# Reshaping a nanobody against a Hyphomonas PilZ protein

The target, a PilZ domain-containing protein from Hyphomonas: MTTMNRRGRRTQLAETGLIRIGLFRKLQCEIRDVSPGGARIVIPEGAELPEEFRMRLPHFKTPRHCIRRWQCGSETGVEFKQD

The starting nanobody: QVQLVESGGGLVQAGGSLRLSCAASGNLSDSYLMGWYRQTPGSQRELVATILMRKGGAAGNTNYVDSVKGRFTISGDNAKNTVYLQMSSLKPEDTAVYYCNLRQIVNGFRIKDSYWGQGTQVTVSS

The predicted pose of the binder on its target:
């Protein structure tokens, strides 16, 4: 785990999500903000997400079932569906 | 409650330019999506461009429909909660009513409410 710099910067290279699309496609994303209910993420330029997908995130034991709630360019807001 | 005030439409010859403005007021979330949609009679509203707005921050990412890329530019002034659509190299096909839209983002990921302006006519003559 990467500890916070005492100057308030909290950037971790391990704050990467892994999106699964179907059986064989995977997309890495940057996690900009996360809470128990959802996340704001950055996806690769030009990538398209289905409305629902699974995503592995740091600090969650299992992949989250995600619903895409908004997207603007590469930035996307997703809600975690409760299973 | 949010109100949107649109301006800047009109009549212009093909190849010309127009600049649309939309000012938002009311109780805005810390982040919100603003943008422009257009509609011709008998058709559904079509996305033109959107921009991610943030209170106290720089304007965020943008998105454009392919047919306007390279000709239209959306920009934002977060301090004034205002977005602009600079339209250049206008074509007769761009003739439509242009609607401003605002969608509030809460908790970073959830869309709460959606608001529409009354629309402004853009007419591009050949």
């Amino acid at each position: 785990m990467t500890t916070m710099n005492r100057r308030g910067r909290r950037t971790q290279l391990a704050e990467t999500g892994l999106i699964r699309i179907g059986l064989f496609r995977k997309l890495q994303c940057e996690i900009r903000d996360v809470s128990p209910g959802g996340a704001r993420i950055v996806i690769p330029e030009g990538a398209e997400l289905p409305e629902e997908f699974r995503m592995r995130l740091p600090h969650f034991k299992t992949p989250r079932h995600c619903i895409r709630r908004w997207q603007c360019g590469s930035e996307t807001g997703v809600e975690f569906k409760q299973d | 409650q949010v109100q949107l005030v649109e301006s800047g439409g009109g009549l212009v010859q093909a190849g010309g330019s127009l600049r649309l403005s939309c000012a938002a007021s009311g109780n805005l979330s810390d982040s919100y999506l603003m943008g422009w949609y257009r509609q011709t009679p008998g058709s559904q509203r079509e996305l033109v461009a959107t921009i991610l707005m943030r209170k106290g921050g720089a304007a965020g990412n943008t998105n454009y429909v392919d047919s306007v890329k390279g000709r239209f530019t959306i920009s934002g002034d977060n301090a004034k909660n205002t977005v602009y659509l600079q339209m250049s190299s206008l074509k007769p096909e761009d003739t439509a009513v242009y609607y401003c839209n605002l969608r509030q983002i809460v908790n970073g990921f959830r869309i709460k409410d959606s608001y529409w302006g009354q629309g402004t006519q853009v007419t591009v003559s050949s």

The site lies mostly on target strands, with W70 and C72 flanked by charged R40, E75 and E79. Numbering is sequential along each chain, and all swaps are in the nanobody. Every structure and outcome here is computed rather than measured, so real binding may differ.

## Design 1

In CDR3, F109 rests against target G37, G38 and G77 to E79. Does F to W at position 109 improve complementarity?

Prediction: Yes, binding improves, making this the incumbent, our best so far. Tryptophan adds target A39, and its broader ring probably outweighs the lost salt bridge from binder R110 to target E79.

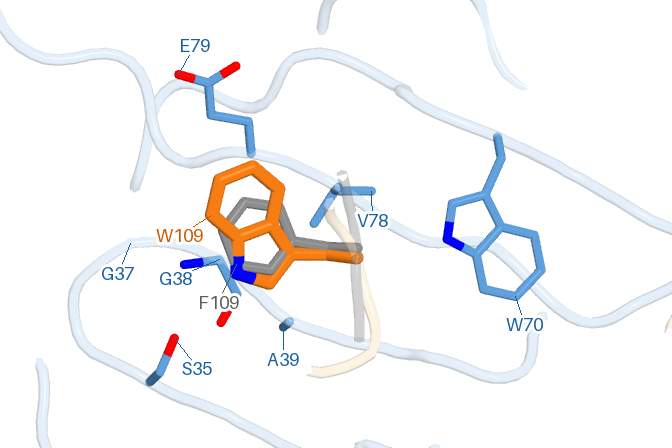
F (gray) to W (orange) at position 109, with target residues including G37, A39 and E79 in blue. Each close-up shows one of several predicted models, with close polar atoms joined by dashes; the discussion ignores those that don't recur across predictions.

## Design 2

Binder L33 touches target W70 and C72, binder R54 pairs with target E75, and binder G108 hydrogen-bonds through its backbone to target W70. Do you expect a firmer hold from L to I at position 33, R to Y at 54 and G to V at 108?

Prediction: No, a looser one. Valine reaches target D33, S35, A39 and R40, but framework N61 loses target C72, a possible cost.

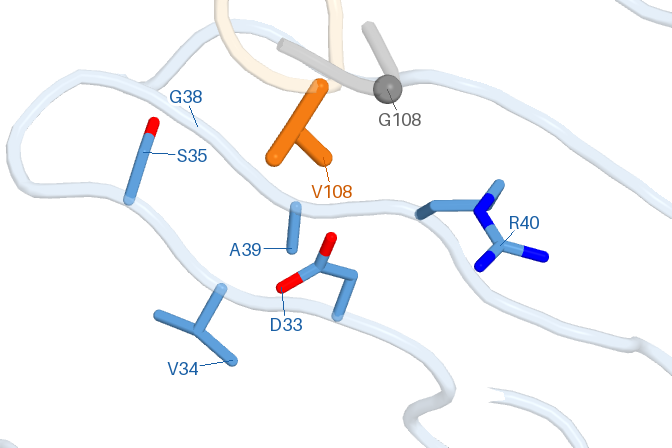
G to V at position 108, beside target D33 and R40.

## Design 3

CDR3's I105 leans on target W70. Is binding lower or higher after I to L at position 105?

Prediction: Far lower, with no reliable placement. The residues are isomers, so branching probably matters.

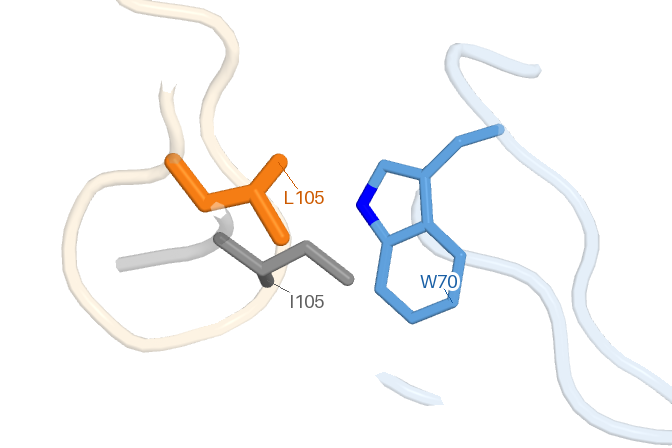
I to L at position 105, beside target W70.

## Design 4

Binder L33, L52 and I105 surround target W70. What happens with L to S at position 33, L to K at 52 and I to G at 105?

Prediction: Binding likely plummets, and no convincing complex forms. Together, the swaps presumably strip the ring's hydrophobic cover.

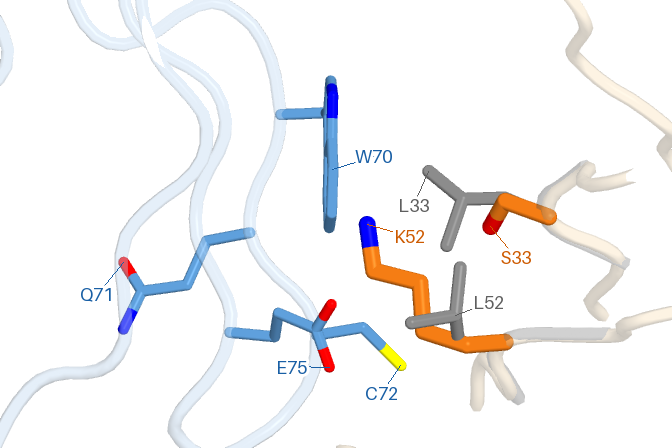
L to K at position 52 and L to S at 33, overlaid on the earlier pose near target W70.

## Design 5

Binder L33 and I105 contact target W70, while binder R54 pairs with target E75. Do L to V at position 33, R to Q at 54 and I to G at 105 improve the fit?

Prediction: No, binding worsens greatly. The pose is uncertain, plausibly because packing and charge pairing both suffer.

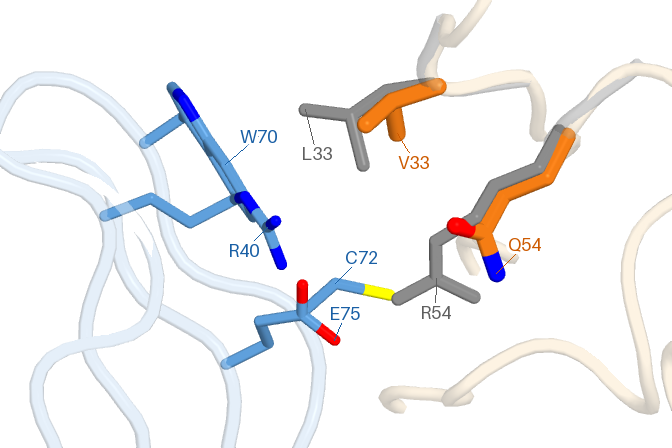
L to V at position 33 and R to Q at 54, overlaid on the earlier pose near target W70 and E75.

## Design 6

In CDR2, R54 attracts target E75 but sits near the target's like-charged R40. Would you say R to Y at position 54 holds the target more firmly?

Prediction: No, about as firmly, so the incumbent stays. Tyrosine hydrogen-bonds to both, and relief from repulsion may offset the lost salt bridge.

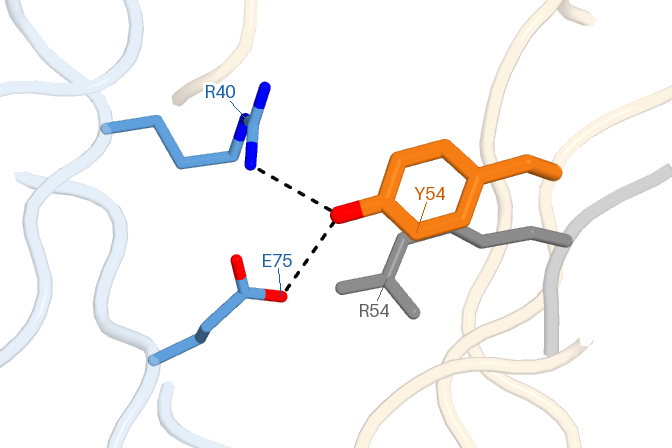
R to Y at position 54, beside target R40 and E75.

## Design 7

Binder L33 and L52 cover target W70 and C72, and binder I51 grazes the latter. Is binding lower or higher after L to F at position 33, I to L at 51 and L to G at 52?

Prediction: Much lower, with no dependable pose. Crowding at 33 or a cavity at 52 could be responsible.

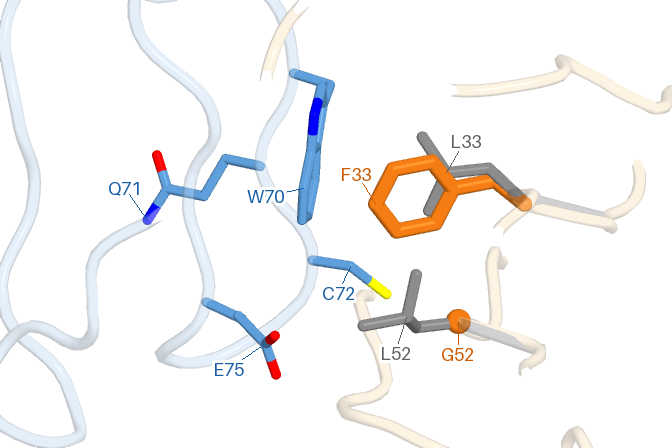
L to F at position 33 and L to G at 52, overlaid on the earlier pose near target W70 and C72.

## Design 8

Binder I51 grazes target C72, while binder L52 and G108 meet target W70. What happens with I to V at position 51, L to H at 52 and G to F at 108?

Prediction: Binding likely stays put, as does the incumbent. Histidine hydrogen-bonds to target E75 and phenylalanine covers target D33 to S35, perhaps balancing binder N61's loss of target C72.

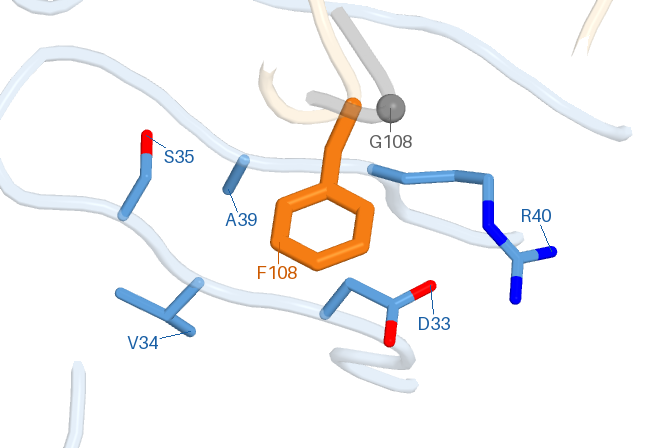
G to F at position 108, beside target D33 to S35.

## Design 9

Binder L52 and R54 meet target E75, and binder G108 bonds to target W70. Do L to M at position 52, R to F at 54 and G to W at 108 improve complementarity?

Prediction: No, binding worsens sharply. Without a trustworthy pose, excess bulk is only a guess.

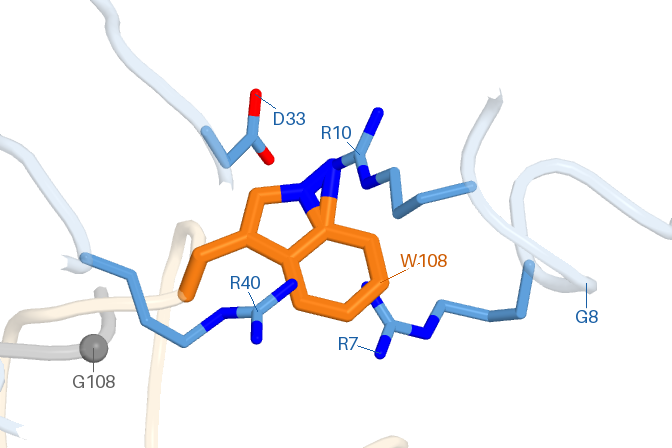
G to W at position 108, with target R7, R10, D33 and R40.

## Design 10

CDR3's N107 only brushes target D33. Do you think N to L at position 107 tightens the hold?

Prediction: No, it is about as firm, and asparagine stays. Leucine also just brushes that aspartate, suggesting a peripheral position.

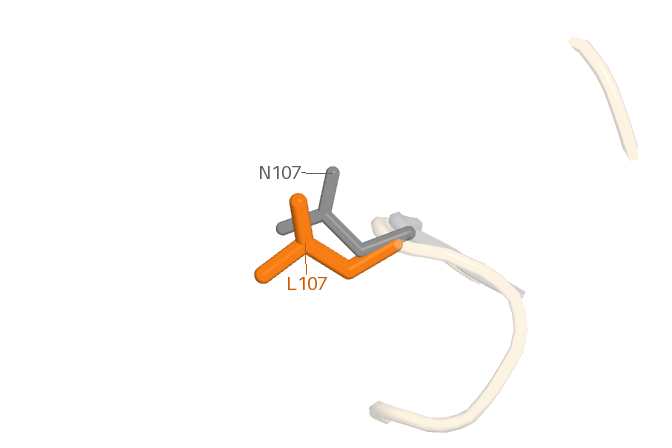
N to L at position 107, with no target residue close enough to draw.

## Design 11

Binder L33 and G108 meet target W70, while binder G57 has no steady partner. Is binding lower or higher after L to I at position 33, G to E at 57 and G to I at 108?

Prediction: Higher, giving a new incumbent. Binder I108 covers target D33 to S35, A39 and R40, and the glutamate approaches that arginine. Packing and charge attraction may both help, although binder N61 and W109 lose hydrogen bonds to target C72 and W70, respectively.

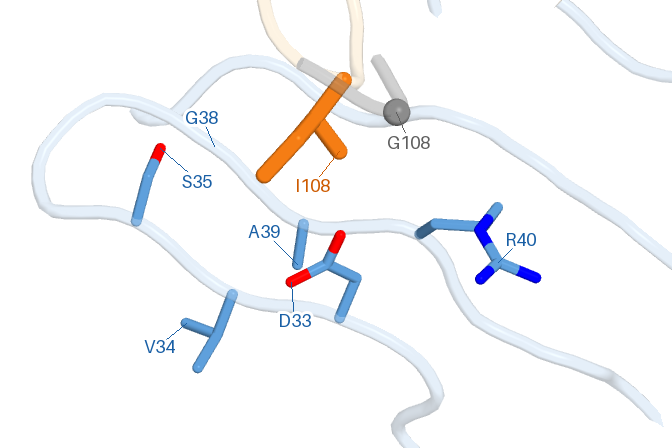
G to I at position 108, beside target D33, V34 and R40.

## Design 12

Binder I105 still rests on target W70. What happens with I to L at position 105 in this background?

Prediction: Binding likely goes down. Leucine keeps the contact, so the preference for isoleucine probably reflects finer details of shape.

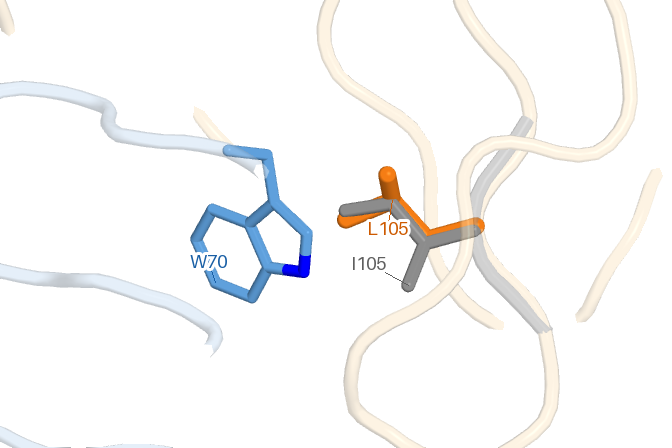
I to L at position 105, beside target W70.

## Design 13

Binder E57 and R103 skim target R40 and Q71, respectively, and binder I111 presses on target W70. Do E to K at position 57, R to G at 103 and I to F at 111 improve the fit?

Prediction: No, binding worsens. Phenylalanine keeps target W70, but both light contacts vanish, and target R40 may repel the lysine.

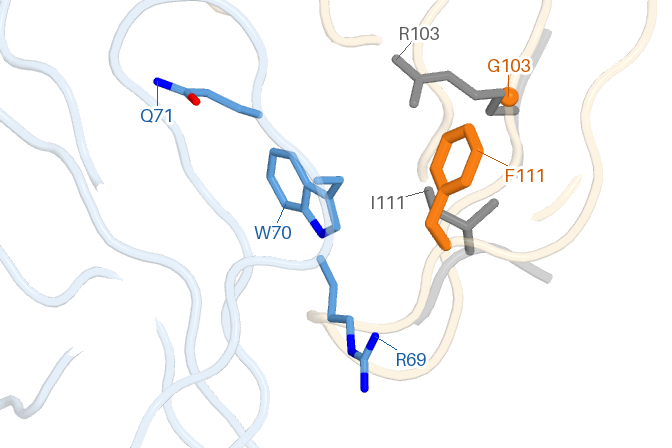
I to F at position 111 and R to G at 103, near target W70 and Q71.

## Design 14

Binder I33 and I105 flank target W70, and binder R103 skims target Q71. Would you expect firmer binding from I to L at position 33, R to S at 103 and I to Y at 105?

Prediction: No, far weaker, with no settled pose. Tyrosine is a suspect, given the sensitivity of 105, but is not tested alone.

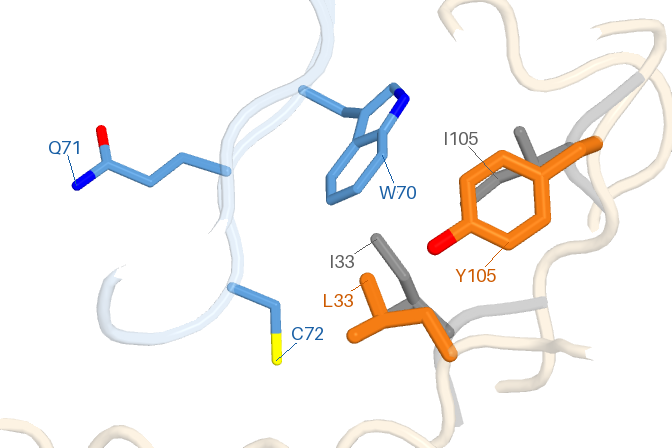
I to L at position 33 and I to Y at 105, near target W70.

## Design 15

Binder I51 grazes target C72, binder L52 covers target W70, C72 and E75, and binder R54 pairs with that glutamate. Is binding lower or higher after I to F at position 51, L to G at 52 and R to Q at 54?

Prediction: Far lower. Phenylalanine and glycine merely graze target C72 and glutamine finds no steady partner, so CDR2 apparently loses its grip.

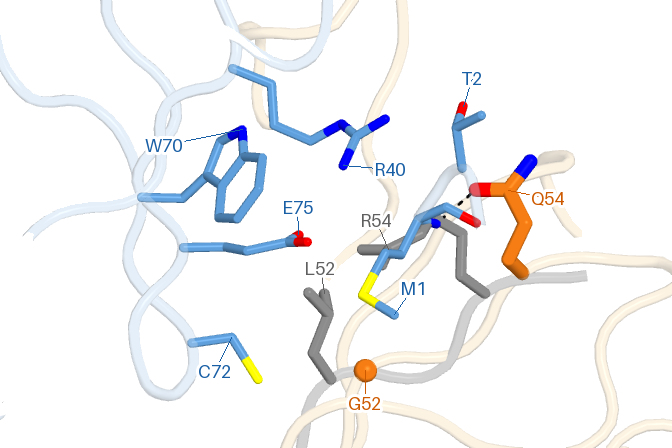
R to Q at position 54 and L to G at 52, near target R40, W70 and E75.

## Design 16

Binder I51 grazes target C72, binder R54 sits near target R32, R40 and E75, and binder I108 covers target D33 and its neighbours. What happens with I to M at position 51, R to Y at 54 and I to V at 108?

Prediction: Binding likely goes up, and this becomes the incumbent. Valine gives up target V34, but target D33 gains a hydrogen bond from binder Y54 and a salt bridge from binder K55. Binder I33, Y54 and V108 also occur in design 2, so context, perhaps binder E57, seems to matter.

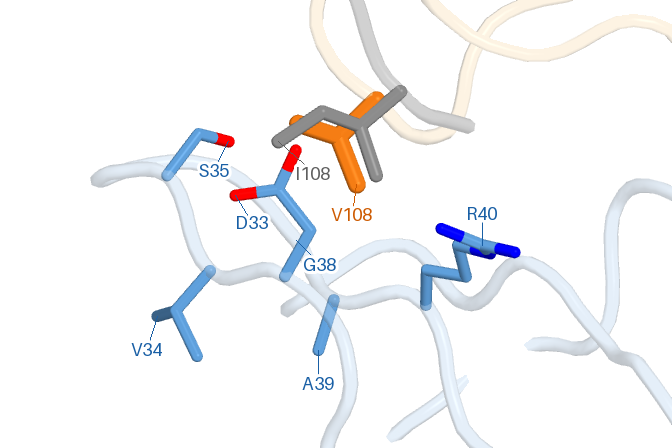
I to V at position 108, beside target D33, V34 and R40.

## Design 17

Binder T50 brushes target C72, binder W109 lies against target G37, G38, R69, V78 and E79, and binder I111 meets target W70. Do T to S at position 50, W to Q at 109 and I to T at 111 improve complementarity?

Prediction: No, binding worsens greatly. No reliable complex emerges, probably because smaller polar groups replace two hydrophobic anchors.

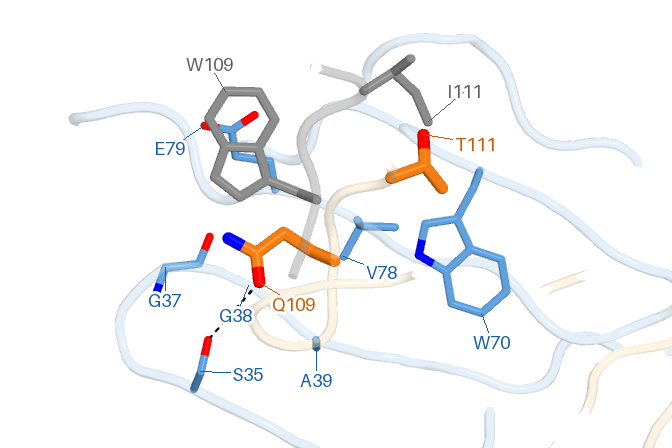
W to Q at position 109 and I to T at 111, near target G37 and W70.

## Design 18

Binder I33 touches target W70 and C72, binder R103 skims target Q71, and binder V108 covers target D33, S35, A39 and R40. Do you foresee a firmer hold from I to L at position 33, R to I at 103 and V to G at 108?

Prediction: No, a much looser one. Glycine keeps only the backbone hydrogen bond, and binder Y54 and K55 release target D33, suggesting that these contacts support one another.

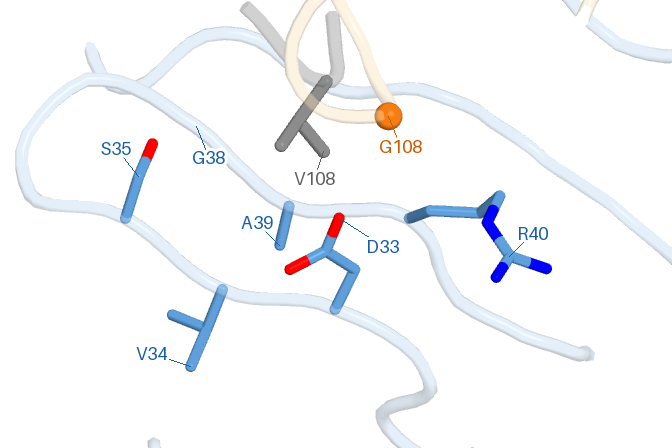
V to G at position 108, beside target D33 and R40.

## What this target wants

Design 16 is the best overall, predicted to bind far better than the start: QVQLVESGGGLVQAGGSLRLSCAASGNLSDSYIMGWYRQTPGSQRELVATMLMYKGEAAGNTNYVDSVKGRFTISGDNAKNTVYLQMSSLKPEDTAVYYCNLRQIVNVWRIKDSYWGQGTQVTVSS

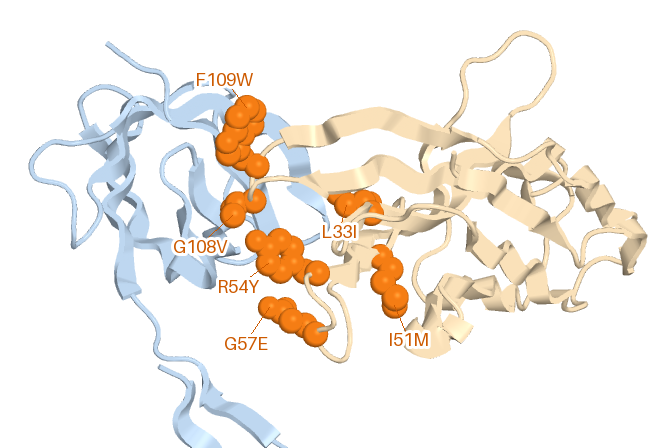
The final complex, with target pale blue, binder pale orange and changed side chains as orange spheres.

The predictions favor aliphatic side chains around target W70, supplied by binder I33, L52, I105 and I111, and a broad tryptophan ring at 109 against target G37 and G38. Valine or isoleucine at 108 extends the packing, though the benefit appears to depend on accompanying swaps. At the charged edge, binder Y54 and K55 engage target D33, while binder E57 forms a salt bridge with target R40.

The same predictions argue against replacing binder I105, even with leucine. With less certainty, since the swaps come in groups, they also discourage glycine at 52 or 108, lysine at 57, and small polar side chains at 109 and 111.